# Questions and answers on a nanobody for ClpS

Q: What is the target?

A: It is ClpS, the ATP-dependent Clp protease adapter protein, from Paracoccaceae; the chain shown may be one domain of it. ClpS adapters deliver certain proteins to the Clp protease for degradation.

Target sequence: MSEKVVLLPKTATRSAPARPALHRVLLVNDDFTPRDFVVTVLGAVFRMGPERARGVMLTAHRRGCCVVAVFTREVAETKAGQATAMGTRAGYPLRFTTEPEC

Q: What is the binder, and how far can its results be trusted?

A: It is a nanobody, numbered sequentially along the chain shown. Every structure and every verdict on binding here is computed; nothing has been measured.

Starting sequence: DVQLVESGGGSVQAGGSLRLSCAASGKTFNIFAMGWFRQAPGKEREGVAAGIRGSTRTYYADSVKGRFTVSLDNAENTVYLQMNSLKPEDTALYYCAAEVVGGPGEWEAENVDYWGQGTQVTVSS

Modelled complex:
Amino acid sequence: MSEKVVLLPKTATRSAPARPALHRVLLVNDDFTPRDFVVTVLGAVFRMGPERARGVMLTAHRRGCCVVAVFTREVAETKAGQATAMGTRAGYPLRFTTEPEC
Amino acid sequence: DVQLVESGGGSVQAGGSLRLSCAASGKTFNIFAMGWFRQAPGKEREGVAAGIRGSTRTYYADSVKGRFTVSLDNAENTVYLQMNSLKPEDTALYYCAAEVVGGPGEWEAENVDYWGQGTQVTVSS
């Protein structure tokens, strides 16, 4: 008998994962948000220094997006939402998304 | 940590002007927004005006639009509030506030990370 549905509501009672399920936060490239503003958001939300933030922005420009951090699902969603909301309040199309780490 | 110090409060007759300033010191690198709240006796604290670092976007309460102007000096980590055409209903304790990690909404007390101690503004008839 498969216990797959039971595992969703009860957690894994037979064994715990070696680590929690992780999600990555991605900066999505856009051509409108000023660089200094992105650096501010990366520093405030992700504690990223200016040099690393430049590398993240370059990668996002080249590849369309760049991973900025990895967290548990709930933390990743919260931080991506916070960072995206900061852009919205400032009038920029800045966008951060989440996806499973695989 | 961040410390906020307000100045410029005082008493003025209706129709007059005052300019508040608030200097931030400490770990100010990542301040997202700075601005002002006020609280009159017996009333809830309300947002007055704010600016966002690195943007021309500002917030103003409807009751102060056209009379108050907020400005940010990013080099000095200082926010100003120019208050013109003051009315007795503007009488309140004015608090400087700073957001480091911005939240939803325009200028909400729940999202404020640091508060000043307040400076009194009194507008007489």
């Amino acid at each position: 008998m498969s216990e797959k549905v039971v595992l969703l509501p009860k957690t894994a009672t037979r064994s715990a994962p070696a680590r929690p399920a992780l999600h990555r936060v991605l900066l999505v490239n856009d051509d409108f948000t000023p660089r200094d503003f992105v650096v501010t958001v990366l520093g405030a939300v992700f504690r990223m220094g200016p040099e690393r933030a430049r590398g993240v922005m370059l990668t996002a420009h080249r590849r369309g997006c760049c991973v900025v951090a990895v967290f548990t699902r709930e933390v990743a969603e919260t931080k991506a939402g916070q960072a995206t909301a900061m852009g919205t309040r400032a009038g920029y199309p800045l966008r951060f998304t989440t996806e499973p780490e695989c | 940590d961040v410390q906020l110090v307000e100045s410029g409060g005082g008493s003025v007759q209706a129709g007059g002007s005052l300019r508040l300033s608030c200097a931030a010191s400490g770990k100010t690198f990542n301040i997202f927004a700075m601005g002002w709240f006020r609280q009159a006796p017996g009333k809830e604290r309300e947002g007055v005006a704010a600016g966002i670092r690195g943007s021309t976007r500002t917030y103003y309460a409807d009751s102060v639009k056209g009379r108050f102007t907020v400005s940010l000096d990013n080099a000095e980590n200082t926010v100003y509030l120019q208050m013109n055409s003051l009315k007795p209903e503007d009488t309140a304790l004015y608090y400087c506030a700073a957001e480091v990690v911005g939240g939803p909404g325009e200028w909400e007390a729940e999202n404020v990370d640091y508060w000043g101690q307040g400076t009194q503004v009194t507008v007489s008839s």

Q: Where does the starting design sit?

A: It covers a patch of helix and adjoining loop on the target. In the model, CDR1 touches Phe37, Gly43, Ala44, Met86 and Arg89, CDR2 lies along Arg89 to Tyr92, and CDR3 gathers around Arg89 and Gln82. Each step below tests one or two mutations on the parent, meaning the best design so far.

## Step 1: phenylalanine 32 to tyrosine, glycine 102 to serine

Q: In the starting design, the binder's Phe32 (CDR1) lies against the target's Phe37, Met86 and Arg89, while Gly102 (CDR3) only grazes Gln82, Met86 and Arg89. Does the variant with phenylalanine 32 to tyrosine and glycine 102 to serine outperform the parent in predicted binding?

A: No, it is predicted to underperform by a wide margin, so the parent stays. The model finds no reliable placement for the variant, so there are no new contacts to read. Tyrosine may bring an unwelcome hydroxyl to a partly greasy spot, but the two mutations are not tested apart.

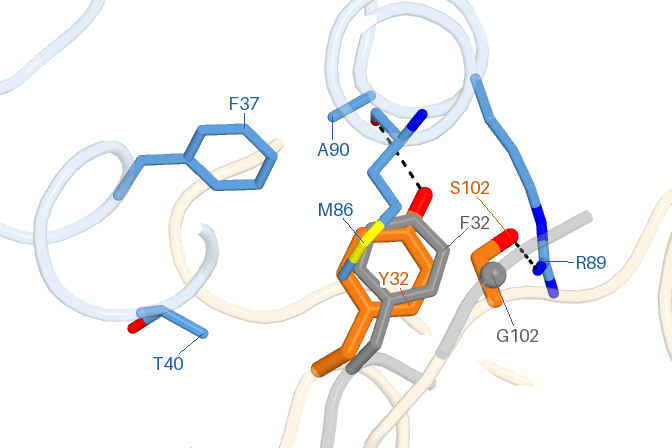
Phenylalanine 32 to tyrosine and glycine 102 to serine near target residues Phe37, Met86 and Arg89, with old side chains gray, new ones orange and the target's residues blue. Dashes in these pictures mark polar contacts in a single prediction; some don't hold up in repeat predictions, and the text doesn't count them.

## Step 2: arginine 57 to asparagine

Q: The binder's Arg57 (CDR2) uses its side chain to hydrogen-bond the backbone of the target's Arg89, and it also rests on Ala90 and Gly91. True or false: arginine 57 to asparagine strengthens predicted binding to the target.

A: False; predicted binding is essentially unchanged, and the parent stays. Asn57 keeps the hydrogen bond to the Arg89 backbone and the contact with Ala90, losing only Gly91. Asparagine is shorter but still polar, which probably explains why so little changes.

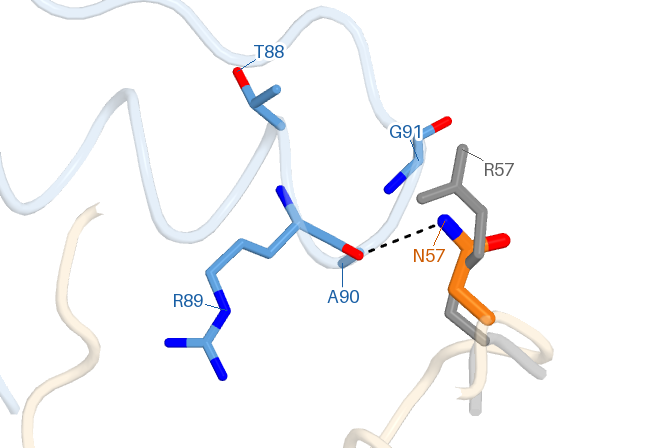
Arginine 57 to asparagine beside target residues Arg89, Ala90 and Gly91.

## Step 3: asparagine 30 to serine, valine 112 to isoleucine

Q: The binder's Asn30 (CDR1) sits on the target's Gly43 and Ala44, and Val112 (CDR3) has no lasting contact with the target. Could asparagine 30 to serine with valine 112 to isoleucine cost the binder some of its predicted grip?

A: No, the predicted grip tightens clearly, and this variant becomes the parent. Ser30 still sits on Gly43 and Ala44, Ile112 still touches nothing steadily, and Arg57 loses Gly91. These contacts do not explain the gain, and neither mutation can be credited alone.

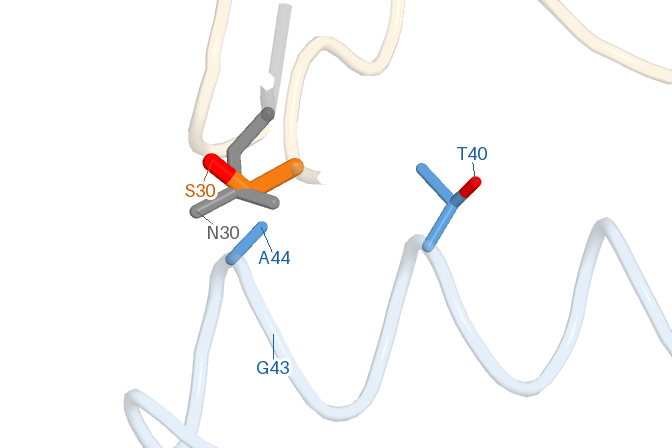
Asparagine 30 to serine beside target residues Gly43 and Ala44.

## Step 4: serine 55 to aspartate

Q: The binder's Ser55 (CDR2) hydrogen-bonds the backbone of the target's Ala90 through its side chain and lies against Ala90 and Tyr92. Does predicted binding survive serine 55 to aspartate intact?

A: No, it is predicted to weaken severely, and the parent stays. The variant has no trustworthy modelled placement. Aspartate is larger than serine and negatively charged, and one or both traits may not suit this close contact.

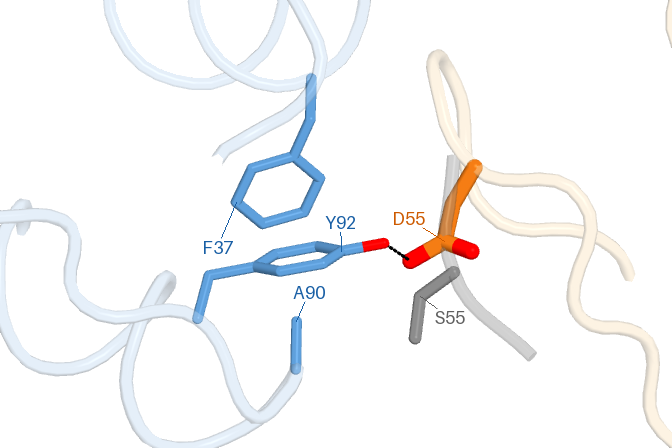
Serine 55 to aspartate near target residues Phe37, Ala90 and Tyr92.

## Step 5: glutamate 99 to tryptophan

Q: The binder's Glu99 (CDR3) forms a salt bridge with the target's Arg89. Estimate whether glutamate 99 to tryptophan improves, impairs or maintains binding.

A: It likely impairs binding, with a large predicted loss, and the parent stays. No dependable placement emerges for Trp99. Tryptophan has no negative charge to pair with Arg89, which is the likeliest reason for the drop.

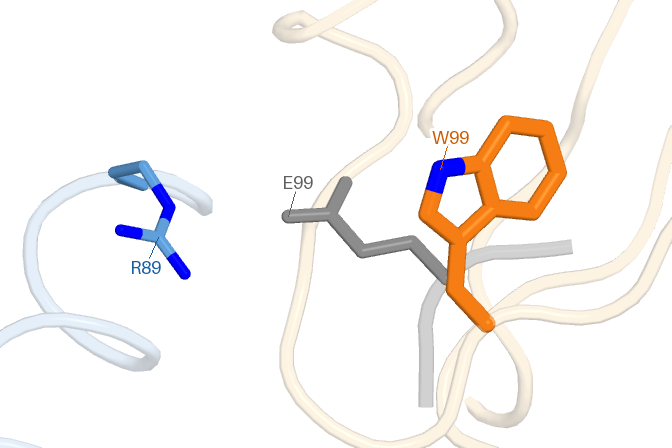
Glutamate 99 to tryptophan beside target residue Arg89.

## Step 6: arginine 57 to leucine

Q: In the current parent, the binder's Arg57 hydrogen-bonds the backbone of the target's Arg89 through its side chain and touches Ala90. Does arginine 57 to leucine undermine what the parent is predicted to do well?

A: Yes, it is predicted to undermine it clearly, and the parent stays. Leu57 still touches Ala90, but the hydrogen bond is gone, and Ser30 loses Gly43 and Ala44. Leucine's side chain cannot hydrogen-bond, a likely part of the loss, whereas asparagine in step 2 keeps that bond and holds level.

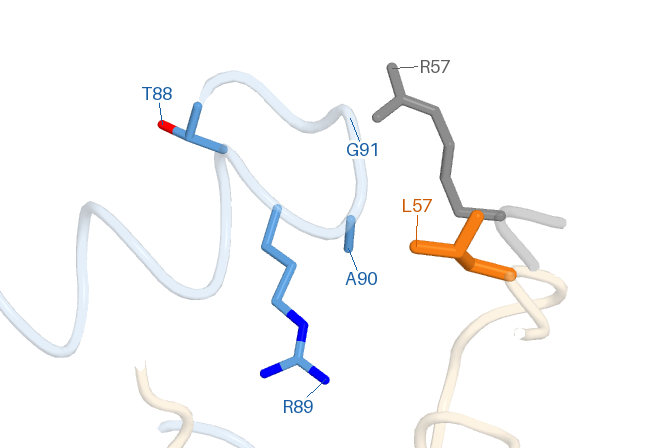
Arginine 57 to leucine beside target residues Arg89 and Ala90.

## Step 7: phenylalanine 29 to valine

Q: The binder's Phe29 (CDR1) rests against the target's Pro50. Does the phenylalanine 29 to valine variant outperform the parent in predicted binding?

A: No, it is predicted to underperform clearly, and the parent stays. Val29 makes only fleeting contact with Thr40 and Pro50. Valine is smaller and lacks the aromatic ring, so it probably covers less of this surface.

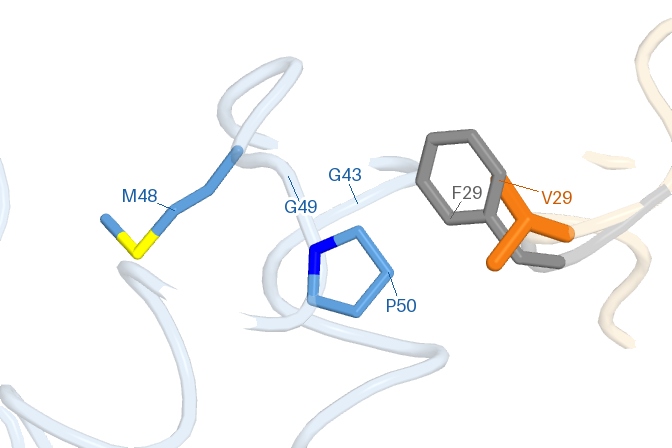
Phenylalanine 29 to valine near target residues Gly43, Met48, Gly49 and Pro50.

## Step 8: serine 30 to asparagine, glutamate 106 to histidine

Q: The binder's Ser30 sits on the target's Gly43 and Ala44, and Glu106 (CDR3) hydrogen-bonds Arg89 through its own backbone. True or false: serine 30 to asparagine with glutamate 106 to histidine strengthens predicted binding.

A: False; binding is predicted to get much weaker, and the parent stays. The model cannot place this variant with confidence. The starting design also carries Asn30 and is placed, so His106, which removes a negative charge near Arg89, may matter more, but the pair is never separated.

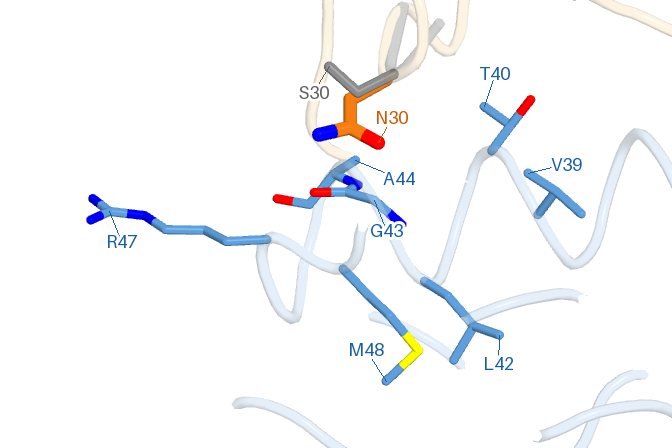
Serine 30 to asparagine, laid onto the earlier design's pose, near target residues Thr40, Gly43 and Ala44.

## Step 9: glycine 102 to tyrosine

Q: The binder's Gly102 only skims the target's Gln82, Met86 and Arg89. Could glycine 102 to tyrosine cost the binder some of its predicted grip?

A: Yes, the predicted grip loosens clearly, and the parent stays. Tyr102 does settle on Met86 and Arg89, and Phe29 gains Gly43, Arg47 and Met48. In exchange, Ser30 loses Gly43 and Ala44, and Ile52 (CDR2) loses Arg89. The bulk of tyrosine may be disturbing contacts elsewhere.

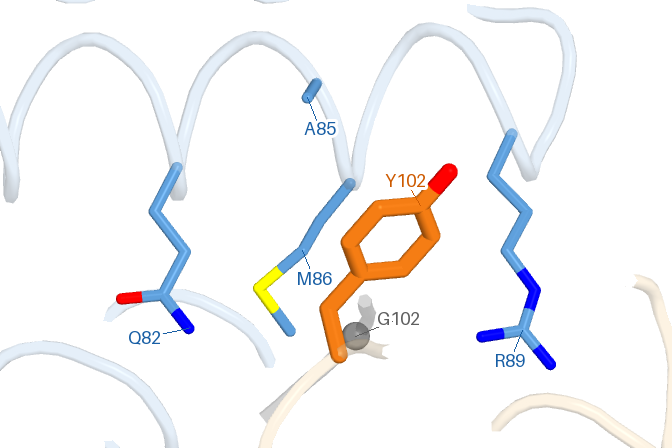
Glycine 102 to tyrosine beside target residues Gln82, Met86 and Arg89.

## Step 10: valine 100 to histidine, asparagine 111 to glutamine

Q: The binder's Val100 (CDR3) lies against the target's Ala44, and Asn111 (CDR3) has no steady contact. Does predicted binding survive valine 100 to histidine with asparagine 111 to glutamine intact?

A: Yes, and it is predicted to improve clearly, so this variant becomes the parent. His100 keeps Ala44, and Gln111 just reaches Arg89. Phe29 gains Arg47 and Ile52 gains Phe37, but Ser30 loses Gly43 and Ala44, Ile52 loses Arg89, and Lys27 comes near the like-charged Arg47. This mixed picture does not explain the gain, and the two mutations are not separated.

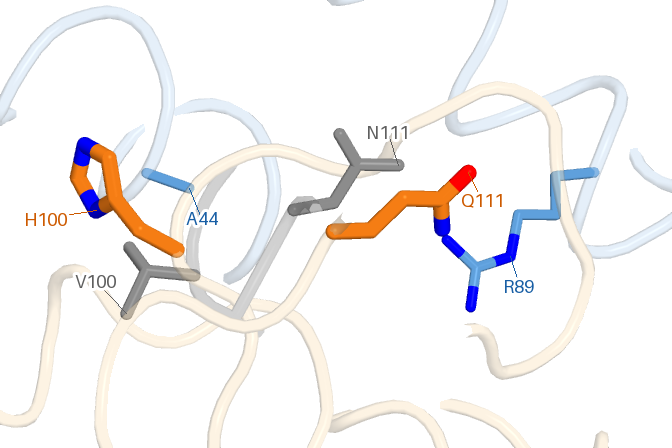
Valine 100 to histidine and asparagine 111 to glutamine near target residues Ala44 and Arg89.

## Step 11: glycine 54 to methionine, tryptophan 107 to glutamine

Q: The binder's Gly54 (CDR2) shares a backbone-to-backbone hydrogen bond with the target's Phe37, and Trp107 (CDR3) lightly brushes Arg89. Estimate whether glycine 54 to methionine with tryptophan 107 to glutamine improves, impairs or maintains binding.

A: The pair likely impairs binding, with a large predicted loss, and the parent stays. No credible placement comes out of the model. Glutamine gives up tryptophan's large aromatic surface, which may contribute, but the share of each mutation is unknown.

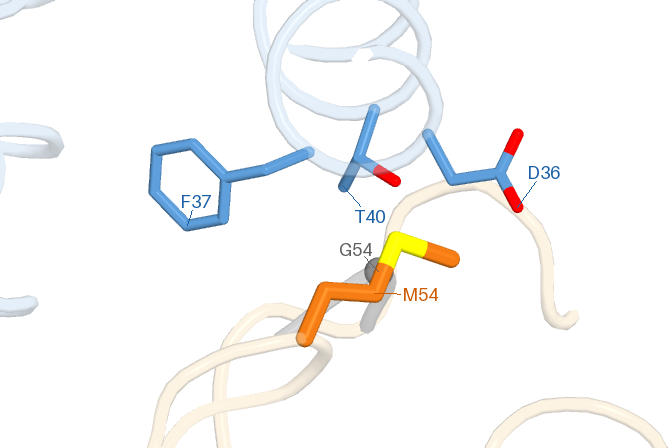
Glycine 54 to methionine near target residues Asp36, Phe37 and Thr40.

## Step 12: threonine 56 to aspartate, arginine 57 to threonine

Q: The binder's Thr56 (CDR2) slightly touches the target's Tyr92, while the Arg57 side chain hydrogen-bonds the Arg89 backbone and rests on Ala90. Do threonine 56 to aspartate and arginine 57 to threonine undermine what the parent is predicted to do well?

A: Yes, they are predicted to undermine it badly, and the parent stays. The variant's modelled position is too uncertain to give contacts. Together the mutations add a negative charge and remove a positive one, which may upset this edge, though neither is tested alone.

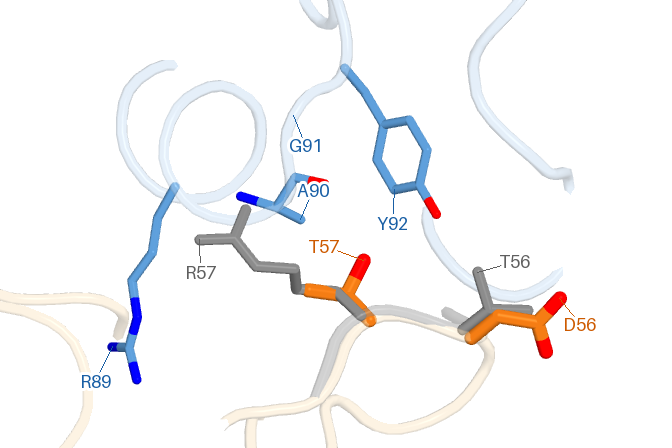
Arginine 57 to threonine and threonine 56 to aspartate, laid onto the earlier design's pose, near target residues Arg89, Ala90, Gly91 and Tyr92.

## Step 13: glycine 54 to histidine

Q: The binder's Gly54 has its backbone hydrogen bond with the target's Phe37 and no side chain to offer. Does the glycine 54 to histidine variant outperform the parent in predicted binding?

A: Yes, it is predicted to outperform it by a wide margin, and it becomes the parent. His54 lies against Asp36 and Phe37, and its backbone hydrogen-bonds Tyr92. Phe29 gains a backbone hydrogen bond to Thr40 and contact with Pro50, and Ser30 regains Gly43. Phe29 leaves Arg47, Ile52 leaves Phe37, and Lys27 no longer sits near Arg47. Histidine is aromatic and can carry positive charge, which probably suits a phenylalanine beside an aspartate.

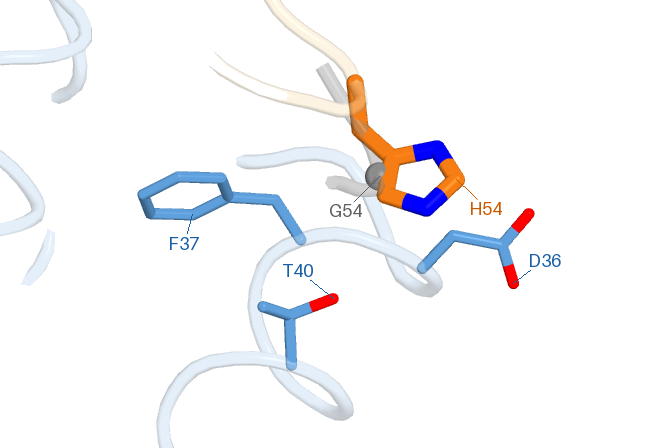
Glycine 54 to histidine beside target residues Asp36 and Phe37.

## Step 14: phenylalanine 29 to tyrosine, glycine 102 to arginine

Q: The binder's Phe29 hydrogen-bonds the target's Thr40 through its backbone and lies on Gly43, Gly49 and Pro50, while Gly102 skims Gln82, Met86 and Arg89. True or false: phenylalanine 29 to tyrosine with glycine 102 to arginine strengthens predicted binding.

A: False; binding is predicted to get much weaker, and the parent stays. Tyr29 keeps everything but Gly43. Arg102 lies against Arg89, while His100 loses Ala44 and Glu106 loses its backbone hydrogen bond to Arg89. Two positive charges side by side may be part of the problem, though the mutations come together.

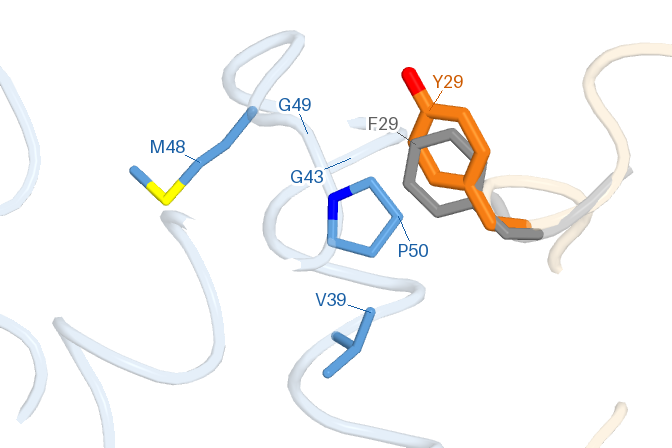
Phenylalanine 29 to tyrosine near target residues Gly43, Gly49 and Pro50.

## Step 15: serine 30 to leucine, glutamate 99 to glutamine

Q: The binder's Ser30 sits on the target's Gly43 and Ala44, and Glu99 holds its salt bridge with Arg89. Could serine 30 to leucine with glutamate 99 to glutamine cost the binder some of its predicted grip?

A: Yes, the predicted grip loosens greatly, and the parent stays. The model offers no firm placement. Glutamine is close to glutamate in size but has no charge, so losing the salt bridge is a likely factor; what leucine adds is unresolved.

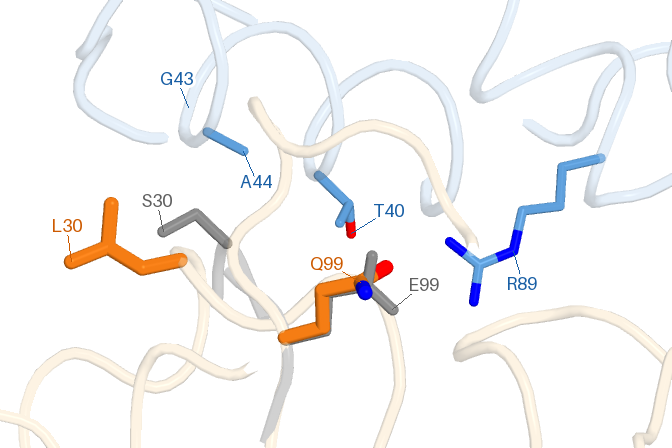
Serine 30 to leucine and glutamate 99 to glutamine, laid onto the earlier design's pose, near target residues Gly43, Ala44 and Arg89.

## Step 16: arginine 57 to tyrosine

Q: In the current parent, the binder's Arg57 simply rests on the target's Ala90. Does predicted binding survive arginine 57 to tyrosine intact?

A: No, it is predicted to weaken clearly, and the parent stays. Tyr57 still rests on Ala90, and Ile52 even gains Phe37. The contacts do not account for the loss.

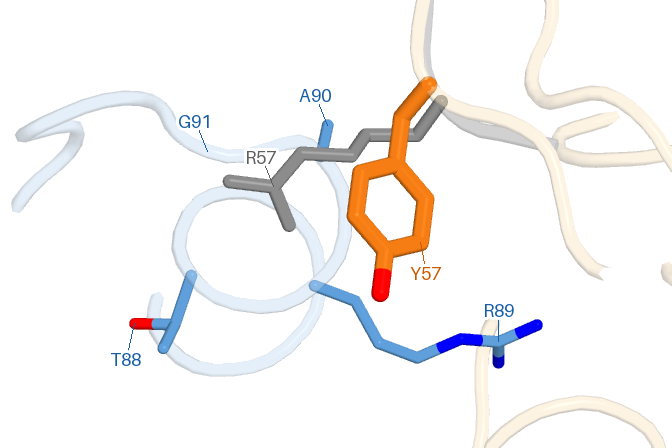
Arginine 57 to tyrosine near target residues Arg89 and Ala90.

## The final design

Q: Which design is the overall best?

A: It is the variant from step 13, carrying Ser30, His54, His100, Gln111 and Ile112. It is predicted to bind far better than the starting design.

Final sequence: DVQLVESGGGSVQAGGSLRLSCAASGKTFSIFAMGWFRQAPGKEREGVAAGIRHSTRTYYADSVKGRFTVSLDNAENTVYLQMNSLKPEDTALYYCAAEHVGGPGEWEAEQIDYWGQGTQVTVSS

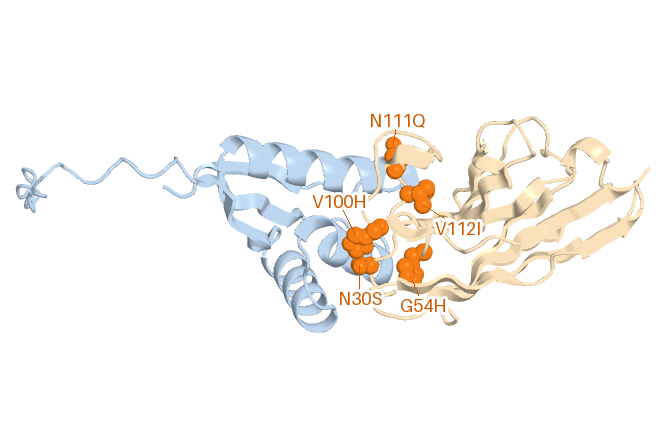
The whole final complex, with the target pale blue, the binder pale orange and the side chains that differ from the start shown as orange spheres.

## What this target wants from a binder

Q: Which positions carry the interface, and what does each need?

A: The predictions favor a negative charge at 99 to pair with the target's Arg89, which also takes backbone hydrogen bonds from binder residues 103, 105 and 106. They favor histidine at 54, against Asp36 and Phe37, and small, uncharged serine at 55, beside Ala90 and Tyr92. Phenylalanine suits 29, near Gly49 and Pro50, and also fills 32, against Phe37 and Met86. Arginine remains the choice at 57, although asparagine holds level in the starting design. Serine at 30 and histidine at 100 belong to improved designs, but each arrives with a partner, so their own shares are unknown.

Q: What is best avoided?

A: The predictions disfavor losing the charge at 99, putting aspartate at 55, trimming 29 to valine, and placing leucine or tyrosine at 57. Glycine looks preferable at 102: tyrosine alone weakens predicted binding, and serine and arginine each appear in poor pairs. Tyrosine at 32, methionine at 54 and histidine at 106 also appear only in poor pairs, so they call for caution rather than a firm rule.